# Pairing a Binder with an Exposed Strand and a Charged Helix

The target was a SET domain-containing protein from Dacrymycetaceae; SET domains are best known as protein lysine methyltransferases. The chosen site posed a mixed chemical problem. An exposed strand offered backbone hydrogen bonds and aromatic side chains, while the neighboring helix was crowded with charged and polar groups. A binder had to satisfy both surfaces at once. Structures and outcomes alike were computed by a model, not measured.

Target sequence: MHYGNKDTWAVADRAQVNPVWTIDDDACTSLRSGVLDKEADSYCAVIDDIHAGQEIVGRYTFDMKGTFQPRRALLHARKQIIKEAERMGCNVLIREGWSVTVLRRGDKDLRIEVVYRARPAQSEGIRSAKEPPFLNYLPPK

Starting binder sequence: EIEQAVHPDDDSAFIIIELDGKQIEIEFSSEEALFEFMDNLDFEIIRKLLNGEEVDIPAERIRLLN

Backbone model:
Amino acid sequence: MHYGNKDTWAVADRAQVNPVWTIDDDACTSLRSGVLDKEADSYCAVIDDIHAGQEIVGRYTFDMKGTFQPRRALLHARKQIIKEAERMGCNVLIREGWSVTVLRRGDKDLRIEVVYRARPAQSEGIRSAKEPPFLNYLPPK
Amino acid sequence: EIEQAVHPDDDSAFIIIELDGKQIEIEFSSEEALFEFMDNLDFEIIRKLLNGEEVDIPAERIRLLN
């Protein structure tokens, strides 16, 4: 057998959420229902897509020995994306997606890889969702 | 051998952050120290570290992985 089992990271688990709309205002949700084809004039009139749909992407790798904490890693990654959106003049994330990959090397080493993607925007009346979409795809711990 | 020195039995923790195609590895004495650092981190600090600028952070070790 080659060194892979001892010195190579192997995927133990993976969860992925492709980017979805995360606007949680009921009024904006109603507007989005009526404009699912995204015709420009009526699509969420209170949202200013000042970066023309660009995404912020963060990639983080956590090497930990003790505890399996994929939700905590994901939430901290999201916090970084929110801070970057604020630096870009935005105050809301209108689309969010993420992936979490848990890797093991040997019997002791645990690695959590997080990729977080979000579209920032500016809005006076809409707020970011309280947490990442489909967070329950990750175990509660 | 250096890899073995990087993986102690204690609670030490590492984060690797990739920004603009560059990677930085930061070692902490614990998982709690790592997450406390994440609470105070922003992209400006990461960019400074990647450029080799001196930044005051509570890390055990900082390594550029370019």

The 66-residue starting minibinder ran its first strand, Phe14 to Glu18, along target residues Arg59 to Asp63. Its first helix covered Phe62 and His76, and its second lay near Gln80, Glu84 and Arg87. Each mutant below was compared with the best design so far, the baseline.

## P8Y

This mutant exchanged Pro8, in the binder's N-terminal loop, for tyrosine. The predicted consequence for complex formation was a loss, and the baseline kept Pro8. Proline had made only slight contact with target Lys65, and Tyr8 was not placed with confidence. The bulkier aromatic ring perhaps found no settled place beside this loop.

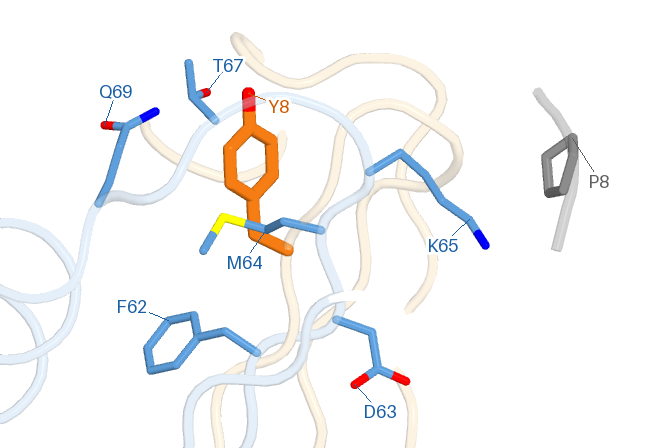
Close-up of P8Y laid onto the earlier design's pose, with the old side chain gray, the new one orange and target residues including Asp63, Lys65 and Gln69 blue. In every panel, a dashed line is a polar contact in that particular model; the text follows the consensus of the predictions, so the two can differ.

## F43R

Phe43, at the start of the binder's second helix, was replaced by arginine. The swap was likely a setback, so phenylalanine stayed. Phe43 had packed against target Gln80 and Glu84, whereas the model gave Arg43 no reliable position. A plausible reason is that a charged chain could not replace the nonpolar surface of the ring.

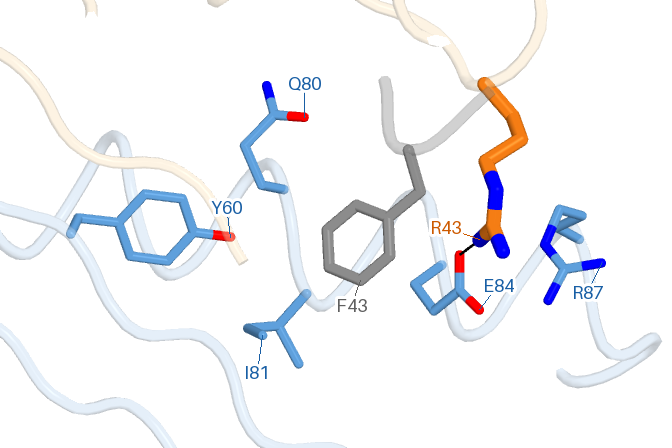
Close-up of F43R near target residues Tyr60, Gln80, Ile81, Glu84 and Arg87.

## F35W

Phe35, in the middle of the binder's first helix, became tryptophan. The swap likely favored complex formation, by a large margin, and Trp35 entered the baseline. Phe35 had packed on target Phe62, Met64, Arg72 and His76; Trp35 kept all four and added Gln69 and Ala73. The larger aromatic surface probably outweighed the loss of a salt bridge between binder Glu32 and target Arg72.

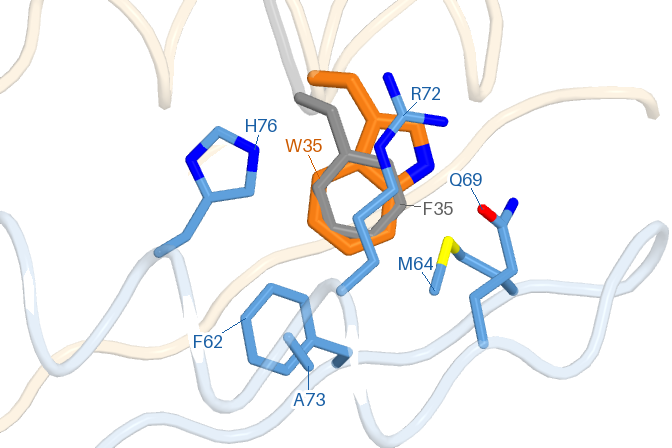
Close-up of F35W with target residues Phe62, Met64, Gln69, Arg72, Ala73 and His76.

## I15N and E31R

Two swaps were made together: Ile15, on the first strand, to asparagine, and Glu31, on the first helix, to arginine. The predicted change in binding was a large decrease, and neither was kept. Ile15 had packed on target Phe62. Glu31 had packed on Met64 and hydrogen-bonded to Thr67 and the backbone of Lys65. Neither new side chain was placed confidently. Losing a nonpolar partner for Phe62 may have contributed, but the pair cannot be separated.

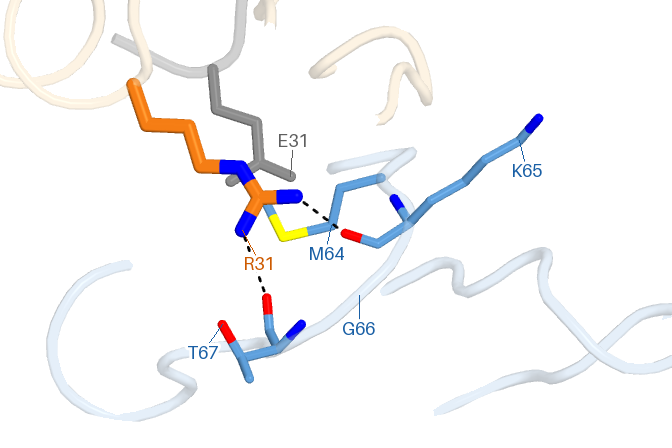
Close-up of E31R beside target residues Met64, Lys65, Gly66 and Thr67.

## S12T and F43Y

This mutant joined Ser12 to threonine, in the loop before the first strand, with Phe43 to tyrosine. Carrying both, the modelled complex appeared far less stable than the baseline, which was left unchanged. Ser12 had only grazed target Asp63 and Lys65, while Phe43 packed on Ile56, Gln80 and Glu84. Neither replacement settled into a dependable position. Tyrosine's added hydroxyl may suit the nonpolar contact with Ile56 poorly, though the share owed to each swap is unknown.

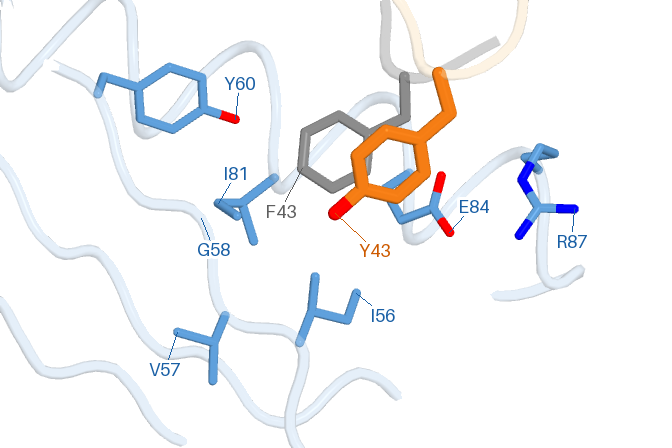
Close-up of F43Y with target residues including Ile56, Tyr60, Ile81, Glu84 and Arg87.

## L41W

Leu41, in the loop between the two helices, was exchanged for tryptophan. For complex formation the predicted consequence was a large loss, and Leu41 remained. Trp41 kept the backbone hydrogen bonds to target Gln80 and Lys83 and the packing on Gln80, and even reached Tyr60. Nearby, however, Phe43 left Ile56 for Ile81, and Asp42 lost its backbone hydrogen bond to Gln80. The bulk of tryptophan may have disturbed its neighbors; the contacts alone do not account for so large a drop.

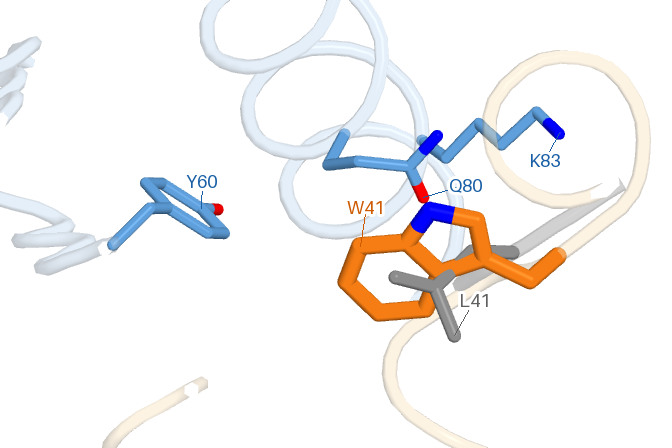
Close-up of L41W with target residues Tyr60, Gln80 and Lys83.

## E44D

Glu44, on the second helix, was shortened to aspartate. The swap was likely a wash, and glutamate was retained. Glu44 had packed on and formed a salt bridge with target Arg87, despite lying near the like-charged Glu84. Asp44 kept only that awkward proximity to Glu84. The salt bridge therefore seems to have contributed little to the prediction.

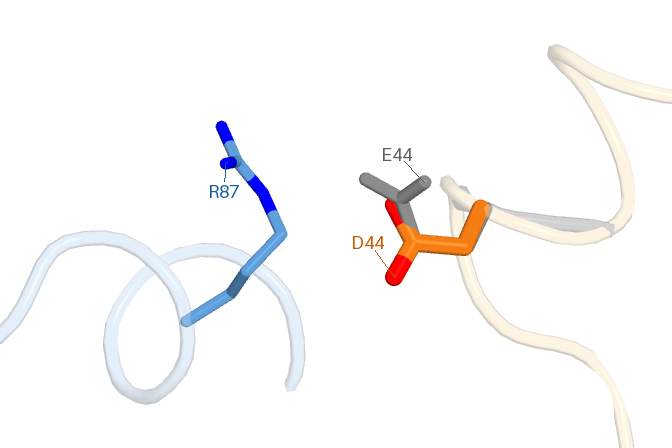
Close-up of E44D beside target residue Arg87.

## E18R and N40H

Here Glu18, at the end of the first strand, became arginine and Asn40, late in the first helix, became histidine. Together they likely disfavored complex formation strongly, and both were dropped. Glu18 had packed on target Arg59 and shared a backbone hydrogen bond with it; Asn40 had merely brushed Lys83. Both new side chains were modelled without confidence. Placing a positive charge by Arg59 is a likely source of repulsion, although N40H may also have played a part.

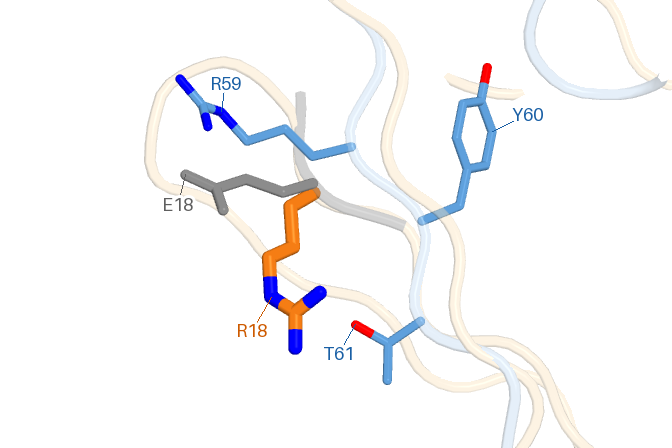
Close-up of E18R laid onto the earlier design's pose, with target residues Arg59, Tyr60 and Thr61.

## I16T

Ile16, at the center of the first strand, was changed to threonine. The predicted change in binding was an increase, and Thr16 joined Trp35 in the baseline. The backbone hydrogen bond with target Thr61 was present before and after, and neither side chain packed steadily on the target. The contacts thus do not explain the gain.

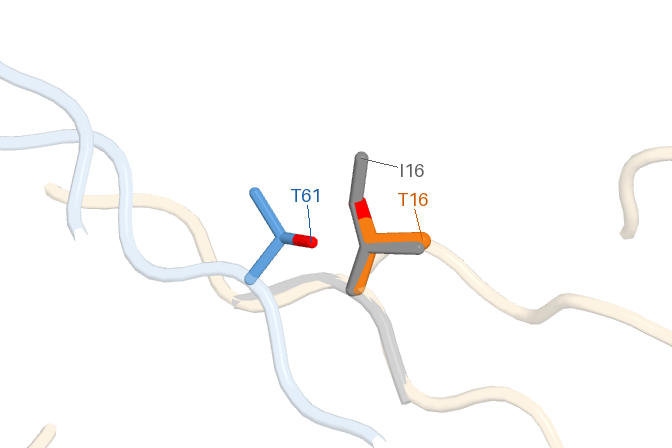
Close-up of I16T beside target residue Thr61.

## E44R

Glu44 was tested again, this time as arginine. Carrying this swap, the modelled complex appeared less stable than the baseline, and Glu44 stayed. The salt bridge to target Arg87 disappeared, and Arg44 made no steady contact. Since aspartate had lost the same bridge without penalty, the reversed charge, rather than the missing bridge, is the likelier problem.

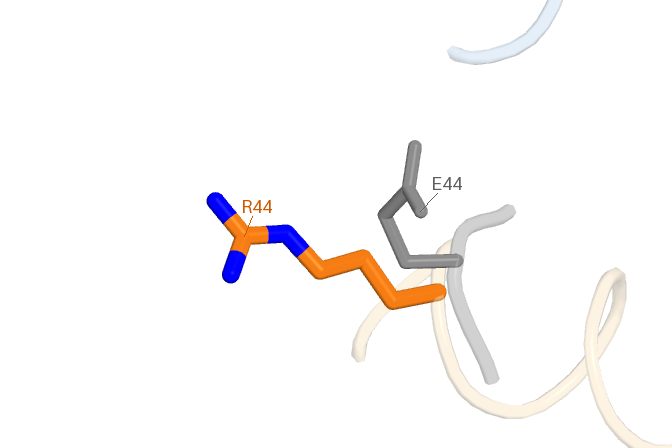
Close-up of E44R with the old binder laid onto the new pose, where no target residue is close enough to be drawn.

## F14I and I15V

Two neighbors on the first strand were trimmed together, Phe14 to isoleucine and Ile15 to valine. The predicted consequence for complex formation was a gain, and both entered the baseline. Ile14 kept the backbone hydrogen bond with target Asp63 but gave up phenylalanine's packing on it, while Val15 still packed on Phe62. Smaller nonpolar side chains may fit this strand pairing better, but the gain cannot be assigned to either swap.

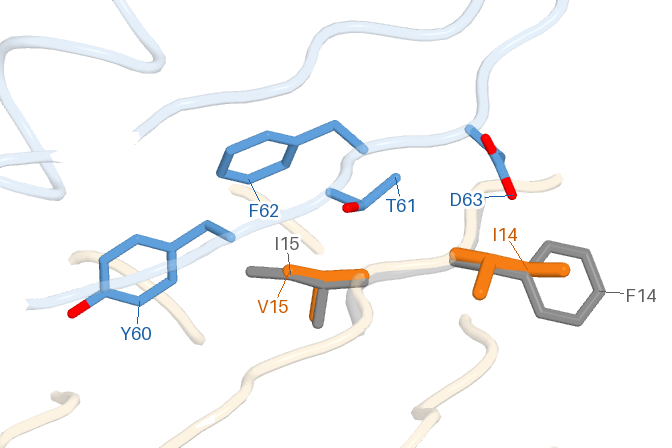
Close-up of F14I and I15V with target residues Tyr60, Thr61, Phe62 and Asp63.

## R47A

Arg47, on the second helix, was cut back to alanine. This was likely a large setback, and arginine was kept. Arg47 had formed a salt bridge with target Glu84 while sitting near the like-charged Arg87; Ala47 touched nothing steadily. Loss of the charge pairing with Glu84 is the simplest explanation.

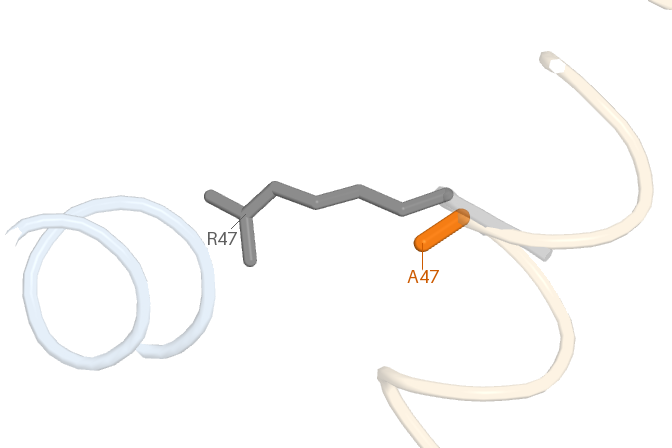
Close-up of R47A with the old binder laid onto the new pose, where no target residue is close enough to be drawn.

## Q4P

Gln4, in the N-terminal loop, became proline. The swap likely left complex formation unaffected, and Gln4 was retained. Neither residue held steady contact with the target. A hydrogen bond from binder Glu31 to target Thr67 was lost, apparently at little cost.

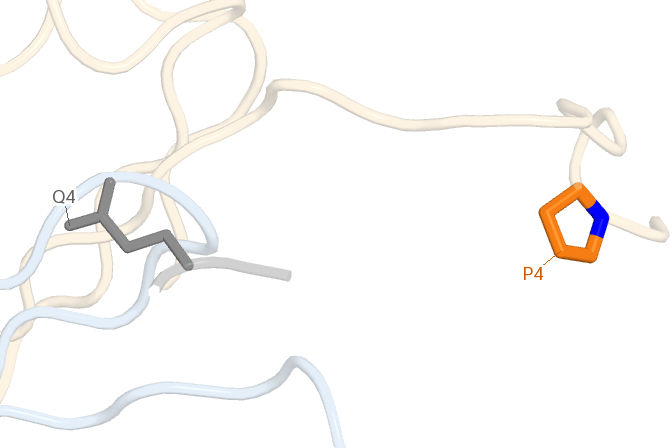
Close-up of Q4P with the old binder laid onto the new pose, where no target residue is close enough to be drawn.

## I14K and V15F

The strand pair was altered again, with Ile14 becoming lysine and Val15 phenylalanine. The predicted change in binding was a large decrease, and the baseline kept Ile14 and Val15. Yet Lys14 preserved the backbone hydrogen bond with target Asp63 and added a salt bridge to it, while Phe15 packed on both Tyr60 and Phe62. Elsewhere, Met38 lost Tyr60 and Phe43 lost Ile56. The larger side chains may have upset this packing, but the result remains partly unexplained and the two swaps inseparable.

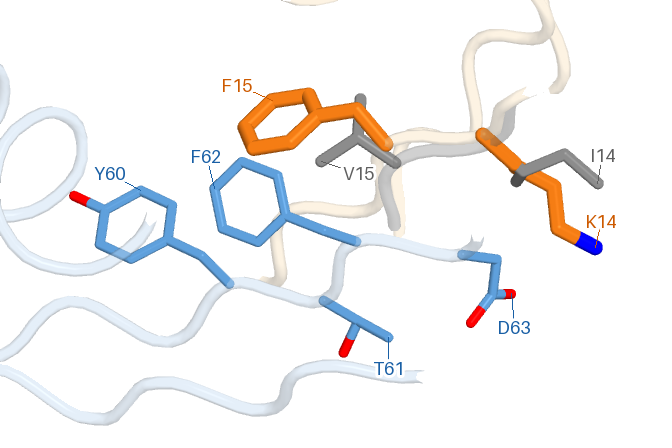
Close-up of I14K and V15F with target residues Tyr60, Thr61, Phe62 and Asp63.

## E1M

Glu1, the first residue of the binder, was replaced by methionine. The modelled complex appeared about as stable as the baseline, which was not altered. Neither side chain met the target steadily, consistent with a position outside the interface.

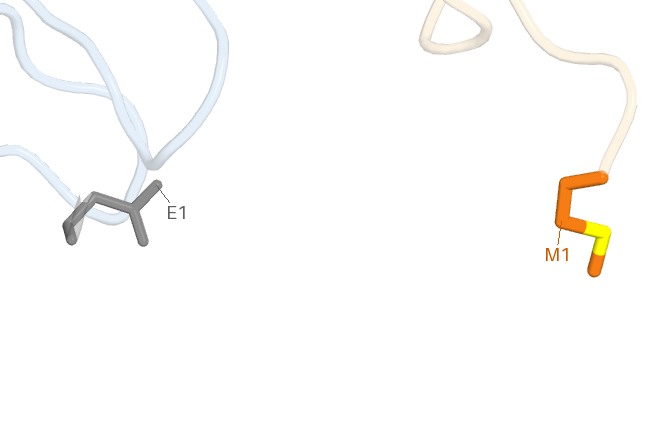
Close-up of E1M with the old binder laid onto the new pose, where no target residue is close enough to be drawn.

## E25L

Glu25, on the second strand, became leucine. The predicted consequence for complex formation was no real difference, and glutamate stayed. Neither residue had steady target contact. Glu31 lost its hydrogen bonds to Thr67 and to the backbone of Gly66 and Thr67, again without a clear penalty.

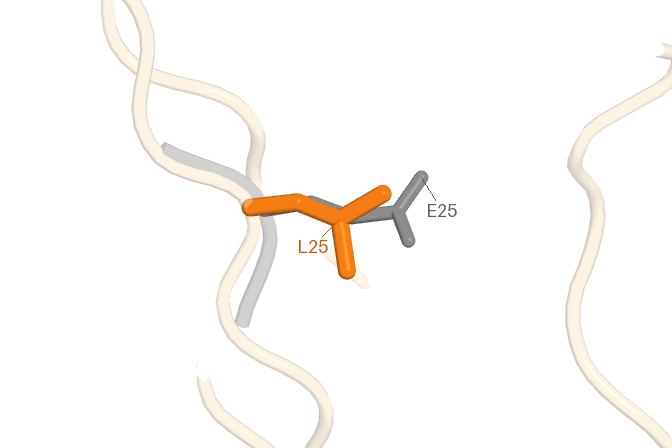
Close-up of E25L, where no target residue is close enough to be drawn.

## D10S

Asp10, in the loop before the first strand, was changed to serine. The swap was likely a wash, and Asp10 remained. Aspartate had made only faint contact with target Lys65, and Ser10 made none that lasted, so little was there to lose.

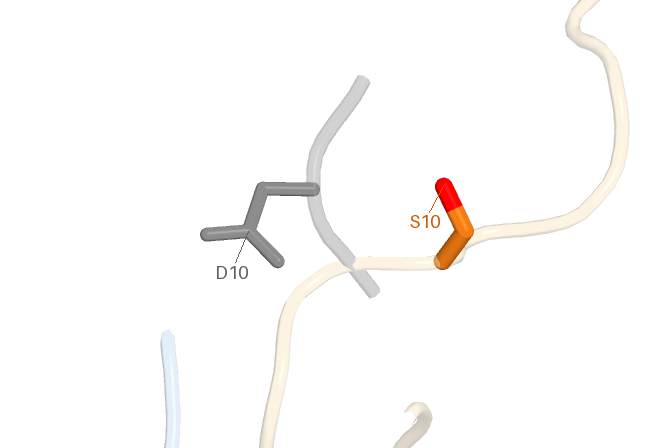
Close-up of D10S with the old binder laid onto the new pose, where no target residue is close enough to be drawn.

## The Final Design

The best design combined F35W, I16T, F14I and I15V, and was predicted to bind far better than the starting design.

Final binder sequence: EIEQAVHPDDDSAIVTIELDGKQIEIEFSSEEALWEFMDNLDFEIIRKLLNGEEVDIPAERIRLLN

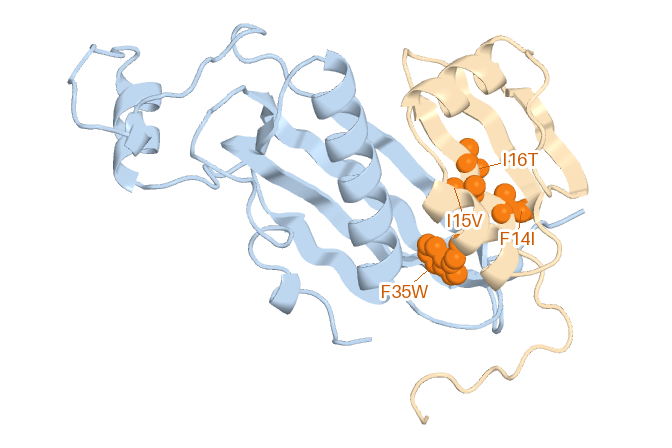
The whole final complex, with the target pale blue, the binder pale orange and the side chains that differ from the start shown as orange spheres.

## What This Target Wants from a Binder

The predictions favored a broad aromatic residue at binder position 35, where tryptophan covered Phe62, Met64, Ala73 and His76 of the target. Along the first strand, they favored backbone pairing with modest side chains: isoleucine at 14, valine at 15 and threonine at 16. The evidence at 14 and 15 came only from paired swaps, and an added salt bridge to Asp63 did not rescue one such pair.

On the second helix, the predictions favored phenylalanine at 43, facing Ile56, Gln80, Ile81 and Glu84, and arginine at 47, opposite Glu84. Position 44 tolerated either acid but not arginine. Leucine suited the tight turn at 41 better than tryptophan, and proline suited position 8 better than tyrosine. Glutamate at 18 remained the sensible choice beside Arg59, though its replacement was tested only in company.

The hydrogen bonds of Glu31 came and went among mutants predicted to be equivalent, so no single one appeared decisive. Positions 1, 4, 10 and 25 tolerated the swaps tried there. What the predictions advise against is bulk at the turn, positive charge near Arg59 or Arg87, and judging a swap by its count of new contacts alone.